# Recognition of a DUF600 protein by a minibinder

The target was a DUF600 domain-containing protein from Microbacterium, possibly a single domain of it, and the binder was an 86-residue miniprotein.

Target sequence: MSAESDILAGLFAAWTALAEEFVAGAPDVRALYIYASSERGMTFANLYVDQRGSVRHPGRVDGIPGDTARVSRLQDLLTDDLFDAEDALSAAGIPRPTEYRMLFDPVTRVLDIQLSHDEQYAADDGRSPIRGVEYWLGDRAPTL

Starting binder: MKKIVEIKLPDLRGITLYDSGDIRAYPTPSNTLVIEANADVSDEELAFVIKRKLKRAGRLDLDEDITVKERDDGSIVVKLILRRKR

Co-folded model of the target and the binder:
Amino acid sequence: MSAESDILAGLFAAWTALAEEFVAGAPDVRALYIYASSERGMTFANLYVDQRGSVRHPGRVDGIPGDTARVSRLQDLLTDDLFDAEDALSAAGIPRPTEYRMLFDPVTRVLDIQLSHDEQYAADDGRSPIRGVEYWLGDRAPTL
Amino acid sequence: MKKIVEIKLPDLRGITLYDSGDIRAYPTPSNTLVIEANADVSDEELAFVIKRKLKRAGRLDLDEDITVKERDDGSIVVKLILRRKR
Repeated sequence: MSAESDILAGLFAAWTALAEEFVAGAPDVRALYIYASSERGMTFANLYVDQRGSVRHPGRVDGIPGDTARVSRLQDLLTDDLFDAEDALSAAGIPRPTEYRMLFDPVTRVLDIQLSHDEQYAADDGRSPIRGVEYWLGDRAPTL
Repeated sequence: MKKIVEIKLPDLRGITLYDSGDIRAYPTPSNTLVIEANADVSDEELAFVIKRKLKRAGRLDLDEDITVKERDDGSIVVKLILRRKR
């Protein structure tokens, strides 16, 4: 099977584990969303949590700690996993995705993955990687 | 009223962005990293995020001076000036 599939499966498994650990103890979690962007030398990766039908920033999930140190560690670990996958893809000569949209259902344990290799934020049009969840989830996304 | 830190860098390569809901860090076209925080975020929490981001990008070993300004829209700008350690 392809090196690309193995590398990306490892990334999504690591991200799923981080997301599950982060939300452990939170009530009524319906879905976990990881959005990541890596283009033009800037990287962003974040977790958003659907709790009771409301998608929330990681610092605003009811029932678990949301302090700055904890959220900072979460995003650092998500980006570390992404850097590792990017290094492996580059070492294998495989083009790296610029955008990752991962949906995990913690009840069914089904992953839904959408990737892009197109730059999303190169134009000077007011779009930003930290708003990527809004471009993905529309009105359901938490606002800045 | 938000707190806003603007960090001018030679370039933004290696900078990881951030969004907790209370603190967000994003780029501008002028090689400026903007960190916005809700009013109830302490200066210490804000400094923690800033230092962590710069360290991960290999830009830490600079001392910092902090200046606070209020913009016309009521937001608070905290200007961080990074200098080499002495």

The site spanned a target strand (M42 to F44), a helical face (T68 to F83) and loops bearing R60, P129 and I130. A long binder loop hydrogen-bonded to the strand's backbone, with a binder strand and helix on its flanks.

All structures and outcomes here were computed, not measured in an assay. Each mutant was built from the best design so far, the incumbent, and compared with it.

## 1. L17->F/Y26->W

Binder L17 nestled against target F44, P129 and I130, and binder Y26 also leaned on I130. The L17->F/Y26->W mutant was predicted to bind less strongly. Both new rings kept these contacts and F17 reached target M42, but the backbone hydrogen bond from binder G14 to target G41 disappeared. The added bulk may have displaced the loop.

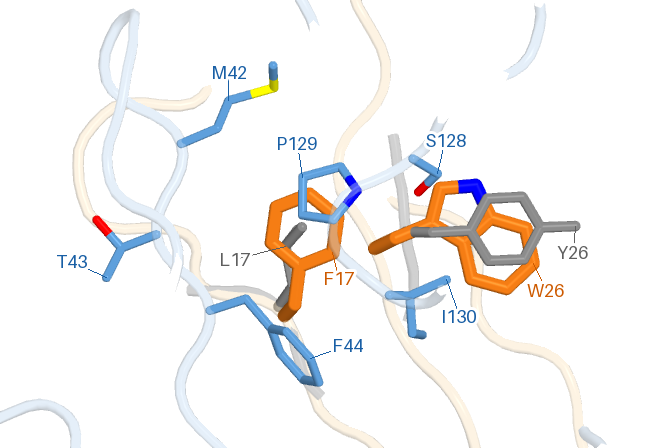
L17->F/Y26->W near target M42, F44, P129 and I130, with old side chains gray, new ones orange and target residues blue. These views use one predicted model apiece and draw its polar contacts as dashes; the description keeps to bonds found in a majority of the models.

## 2. L17->A/N38->D

Binder L17 filled the hydrophobic patch at target F44, while N38 only grazed target R60. With L17->A/N38->D, the binder was expected to bind far less tightly. No reliable pose emerged. Alanine plausibly left the patch unfilled, although the aspartate's share was unknown.

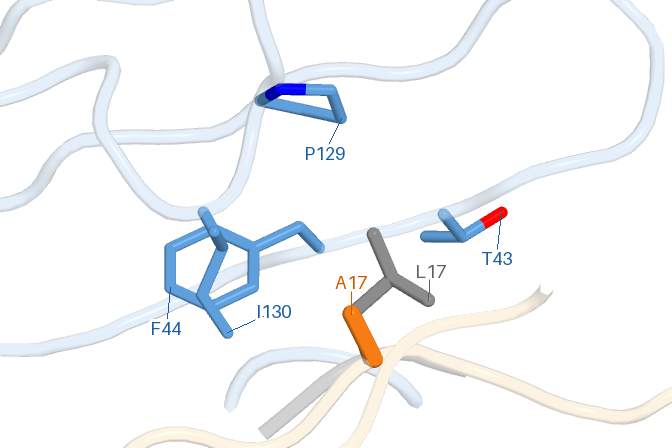
L17->A beside target T43, F44, P129 and I130.

## 3. L17->R/D19->N

Alongside L17, binder D19 lay on target F44, hydrogen-bonding to H57 and, through its backbone, to N46 and Q75. The replacements made predicted binding much weaker, and the complex could not be modelled with confidence. A charge in the hydrophobic patch, the loss of one in the polar network, or both could have been responsible.

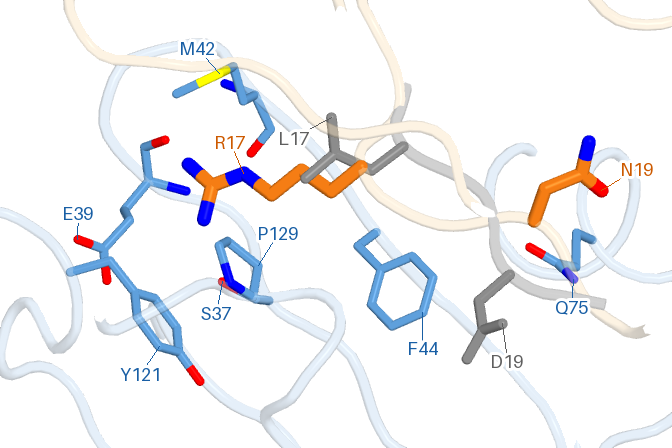
L17->R/D19->N laid onto the incumbent's pose, near target M42, F44, Q75 and P129.

## 4. I15->Y/Y26->R

Binder I15 made a backbone hydrogen bond with target T43, and Y26 covered target I130. This mutant was predicted to associate far less readily than the incumbent. Without a dependable pose the cause stayed uncertain: tyrosine may have crowded the backbone pairing, or arginine may have been a poor cover for I130.

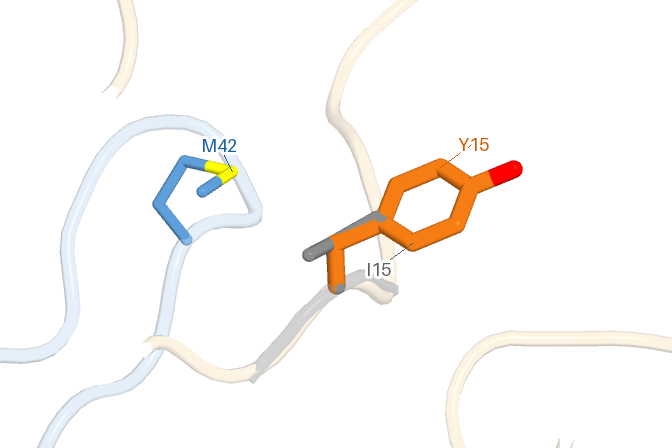
I15->Y beside target M42.

## 5. L17->M/E45->D

Binder L17 occupied the F44 patch of the target, and E45 hydrogen-bonded to target T68. The L17->M/E45->D mutant was predicted to bind more strongly, and it became the incumbent.

M17 kept leucine's contacts and added target M42, while D45 rested against T68. Hydrogen bonds to target G41 and T79 were lost. Since phenylalanine had also reached M42, any advantage of methionine may have lain in its flexibility, but D45 could equally have contributed.

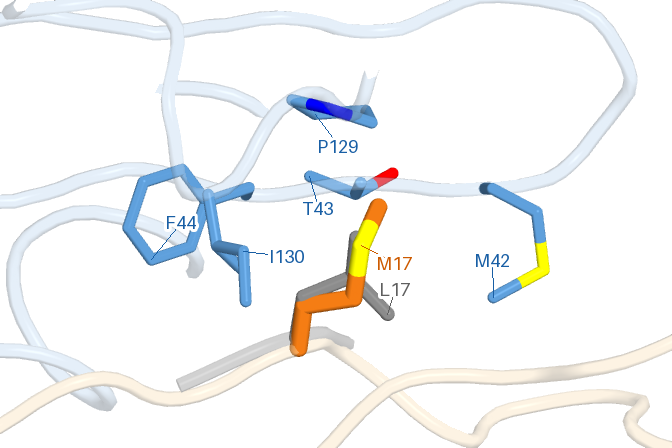
L17->M among target M42, T43, F44, P129 and I130.

## 6. Y18->F/N38->K

Binder Y18 lay against target V71, S72 and Q75, and N38 skirted target R60. With Y18->F/N38->K, the binder was expected to bind about as tightly, so the incumbent stayed. F18 held the same contacts, suggesting that the hydroxyl was dispensable. K38 touched target L144 but brought a like charge near R60.

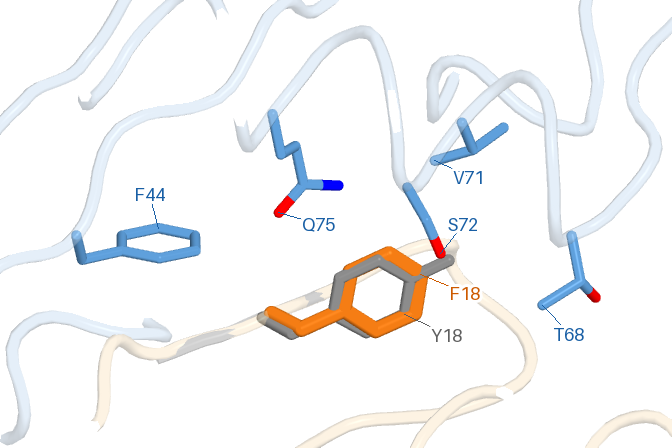
Y18->F beside target V71, S72 and Q75.

## 7. P27->V/P29->K

Binder P27 sat on target M42, whereas P29 had no consistent partner. The replacements made predicted binding stronger, and both were carried forward. V27 stayed on M42, and K29 brushed target D124. Attraction between lysine and aspartate may have helped, as may releasing the backbone from two prolines.

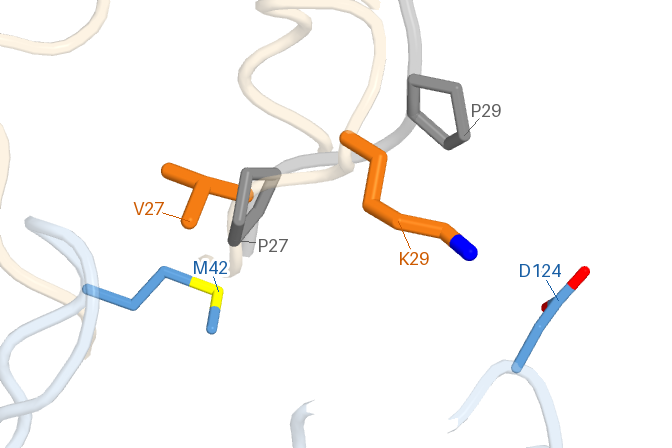
P27->V/P29->K with target M42 and D124.

## 8. T16->S/Y18->F

Binder T16 touched target T43, T79 and F83, while Y18 lay along the target helix. The mutant was predicted to associate less readily than the incumbent. F18 preserved the ring's contacts, but S16 retained only T43. Losing threonine's methyl group possibly cost useful packing in this setting.

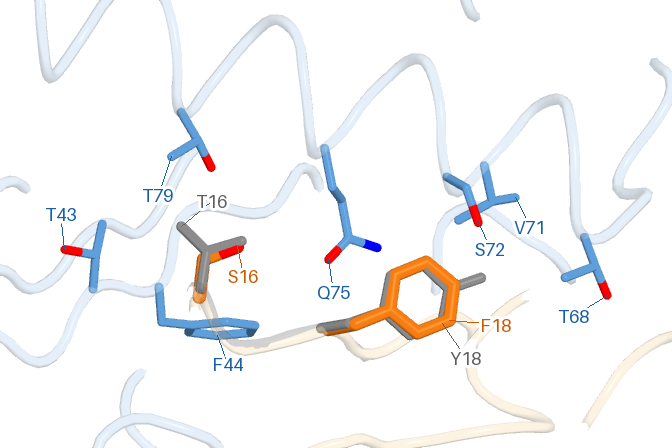
T16->S/Y18->F near target T43, V71, S72, Q75 and T79.

## 9. Y18->F/K53->T

Binder Y18 still met target V71, S72 and Q75, and K53 made glancing contact with target D76. The Y18->F/K53->T mutant was predicted to bind more strongly, and it took over as incumbent.

F18 sat as tyrosine had, and T53 made no lasting contact. The binder loop regained backbone hydrogen bonds to target G41 and T43, while its T16 lost T43 and F83. Better backbone pairing may explain the gain, but Y18->F had now accompanied three different outcomes and could not be credited alone.

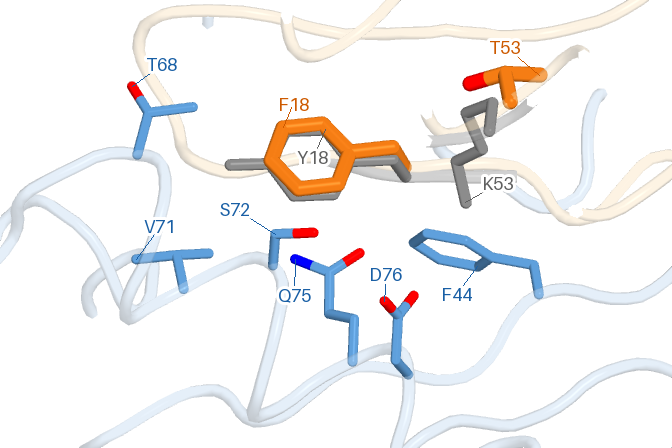
Y18->F/K53->T near target V71, S72, Q75 and D76.

## 10. T16->S/N38->K

Binder T16 now rested on target T79, with N38 at the fringe of target R60. With T16->S/N38->K, binding was expected to be about as tight, and neither replacement was kept. S16 hydrogen-bonded to target T43, and K38 again approached R60. Threonine's methyl group therefore seemed inessential in this incumbent.

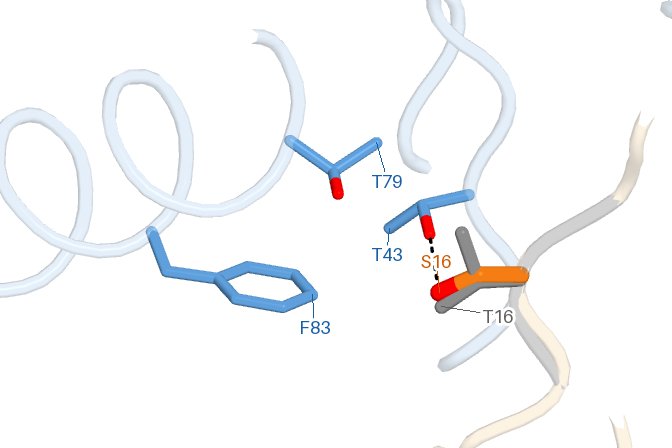
T16->S near target T43, T79 and F83.

## 11. L12->V/R24->I

Binder L12 touched target M42, and R24 lay across target I130 and L144. The replacements made predicted binding essentially no different. Both new residues kept those partners, although binder M17 lost I130. Arginine had apparently served through its hydrocarbon stem, which isoleucine could imitate.

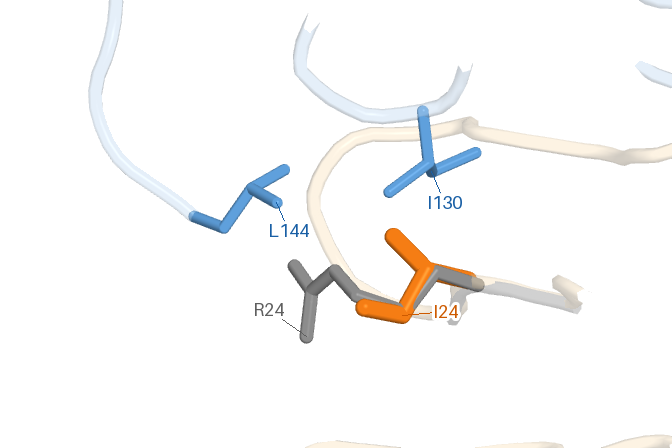
R24->I against target I130 and L144.

## 12. V27->P/E64->D

Binder V27 contacted target M42, and E64 lay outside the interface. The mutant was predicted to associate about as readily as the incumbent. P27 still met M42 and D64 found no partner, while binder K29 lost a hydrogen bond to the backbone of target Y121. Tolerance of the restored proline hinted that mutant 7 owed more to position 29.

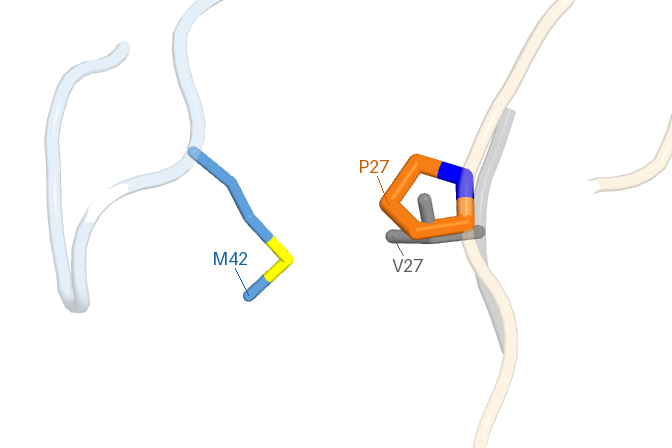
V27->P beside target M42.

## 13. F18->W/D19->E

Binder F18 lay on target V71, S72 and Q75, and D19 hydrogen-bonded to target H57. The F18->W/D19->E mutant was predicted to bind far less strongly.

W18 added target T68 and a hydrogen bond to S72, and E19 switched its hydrogen bond from H57 to target Y48. The backbone bond to target G41 vanished. Despite the new contacts, enlarging these neighbors may have strained a closely fitted loop.

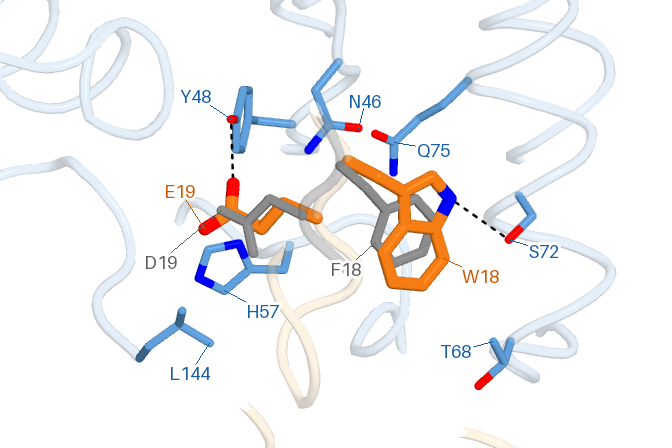
F18->W/D19->E near target Y48, H57, T68, S72 and Q75.

## 14. N38->K/R59->Y

Binder N38 scarcely reached target R60, and binder R59 had no regular partner. With N38->K/R59->Y, the binder was expected to bind about as tightly. Y59 stayed clear of the target, and K38 once more neared R60. Their like charges seemed to matter little, perhaps because water screened them.

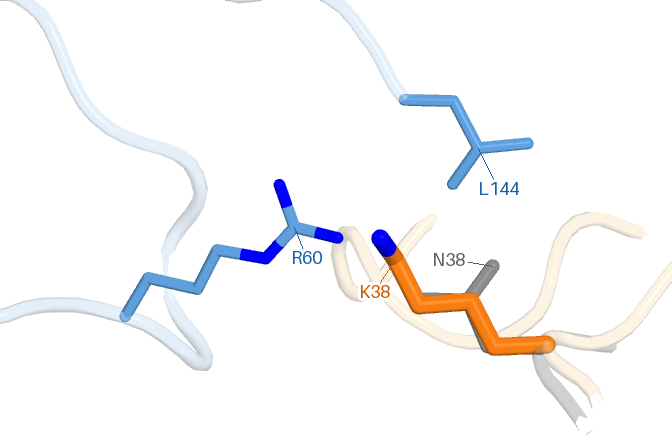
N38->K near target R60 and L144.

## 15. T16->S/V27->P

Binder T16 leaned on target T79, and V27 on target M42. The replacements left predicted binding about the same. S16 only skimmed target T43, T79 and F83, while P27 kept M42. Both positions again appeared to accept either residue.

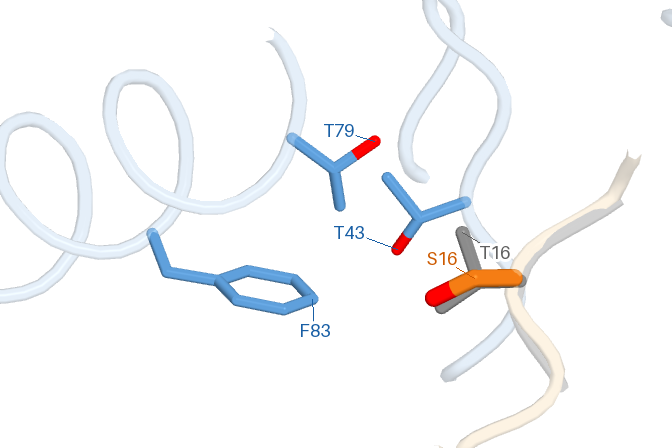
T16->S with target T43, T79 and F83.

## 16. D43->N/E70->T

Neither binder D43, in the helix, nor E70, in a strand, engaged the target steadily. The mutant was predicted to associate about as readily as the incumbent. The new residues made no stable contact either, so these charges probably contributed little to recognition.

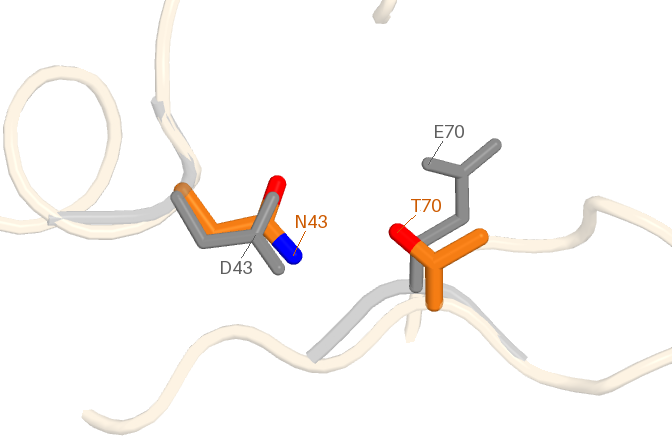
D43->N/E70->T, with no target residue close enough to be drawn.

## 17. R24->I/F48->L

Binder R24 covered target I130 and L144, and F48 spanned target T68, A69 and S72. The R24->I/F48->L mutant was predicted to bind about as strongly. I24 kept both partners, whereas L48 retained only A69. The ring's wider footprint thus appeared unnecessary.

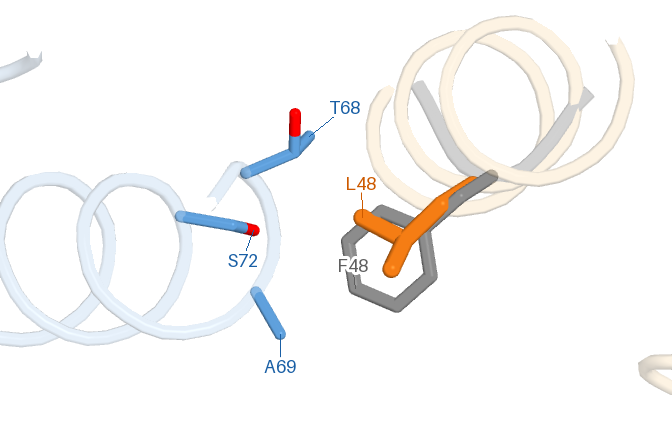
F48->L facing target T68, A69 and S72.

## 18. S20->R/R56->Q

Binder S20 touched target V71 and paired with the backbone of G59. Binder R56 formed salt bridges with target D76 and D80 and a hydrogen bond with T79. With S20->R/R56->Q, the binder was expected to bind much less tightly.

R20 reached target T68 but lost the G59 backbone bond, and binder G21 and D22 released target R60. Q56 merely grazed D76. Crowding of the loop and loss of the salt bridges were both plausible causes.

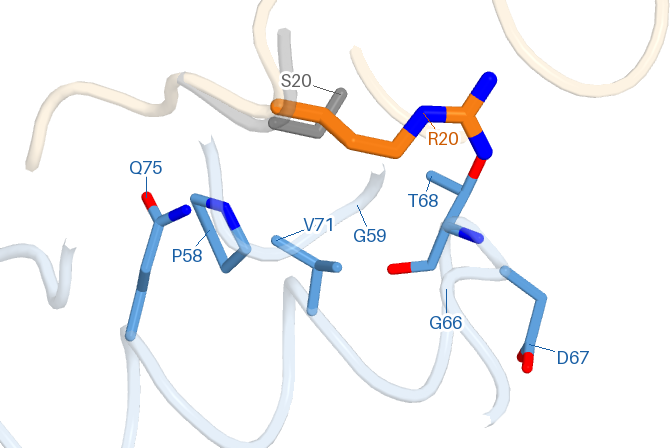
S20->R near target G59, T68, V71 and Q75.

## 19. D45->F/R52->K

Binder D45 now hydrogen-bonded to target T68, and R52 formed a salt bridge with target D76. The replacements made predicted binding far weaker. K52 preserved the bridge, and F45 touched T68 without hydrogen-bonding. Binder F18, however, lost target V71, S72 and Q75, suggesting a shifted fit against the helix, perhaps forced by the new ring.

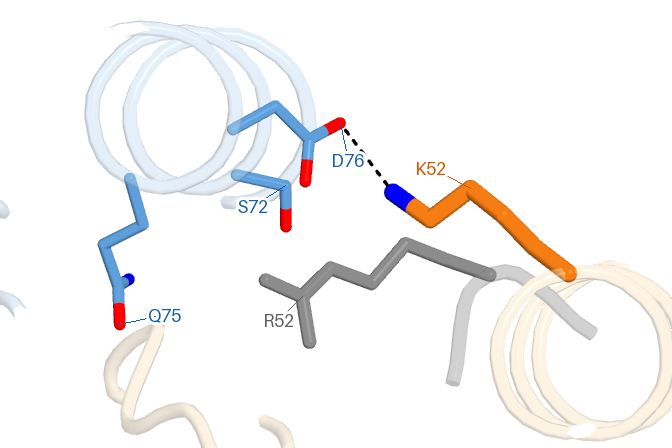
R52->K near target S72, Q75 and D76.

## What the target wanted

Mutant 9 was the best design, carrying L17->M/Y18->F/P27->V/P29->K/E45->D/K53->T. Its interface was modelled with confidence, and its predicted binding was far stronger than that of the starting binder.

Final binder: MKKIVEIKLPDLRGITMFDSGDIRAYVTKSNTLVIEANADVSDEDLAFVIKRTLKRAGRLDLDEDITVKERDDGSIVVKLILRRKR

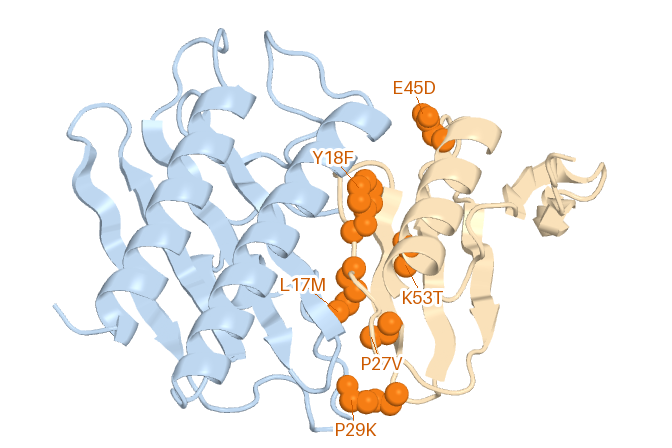
The final complex, with the target pale blue, the binder pale orange and side chains that differ from the start as orange spheres.

The predictions favored a closely fitted binder loop from positions 14 to 22, its backbone bonded to target G41, T43 and G59. Within it they preferred a medium-sized hydrophobic residue, notably methionine, at 17 for the target's F44 patch, and phenylalanine or tyrosine at 18 for its helix. They also favored keeping aspartate at 19 for target H57 and a small residue at 20.

Around the loop, the best model used binder D22 against target R60, K29 near target D124, D45 at target T68, and positive charges at 52 and 56 against target D76 and D80. Binder positions 12, 24, 27 and 48 tolerated modest changes that preserved nonpolar contact.

The predictions disfavored mutants with a tiny, charged or aromatic residue at 17, added bulk at 15, 18, 19, 20 or 45, a replaced Y26, or lost charge at 19 or 56. Because every replacement came paired with another, these preferences remained inferences.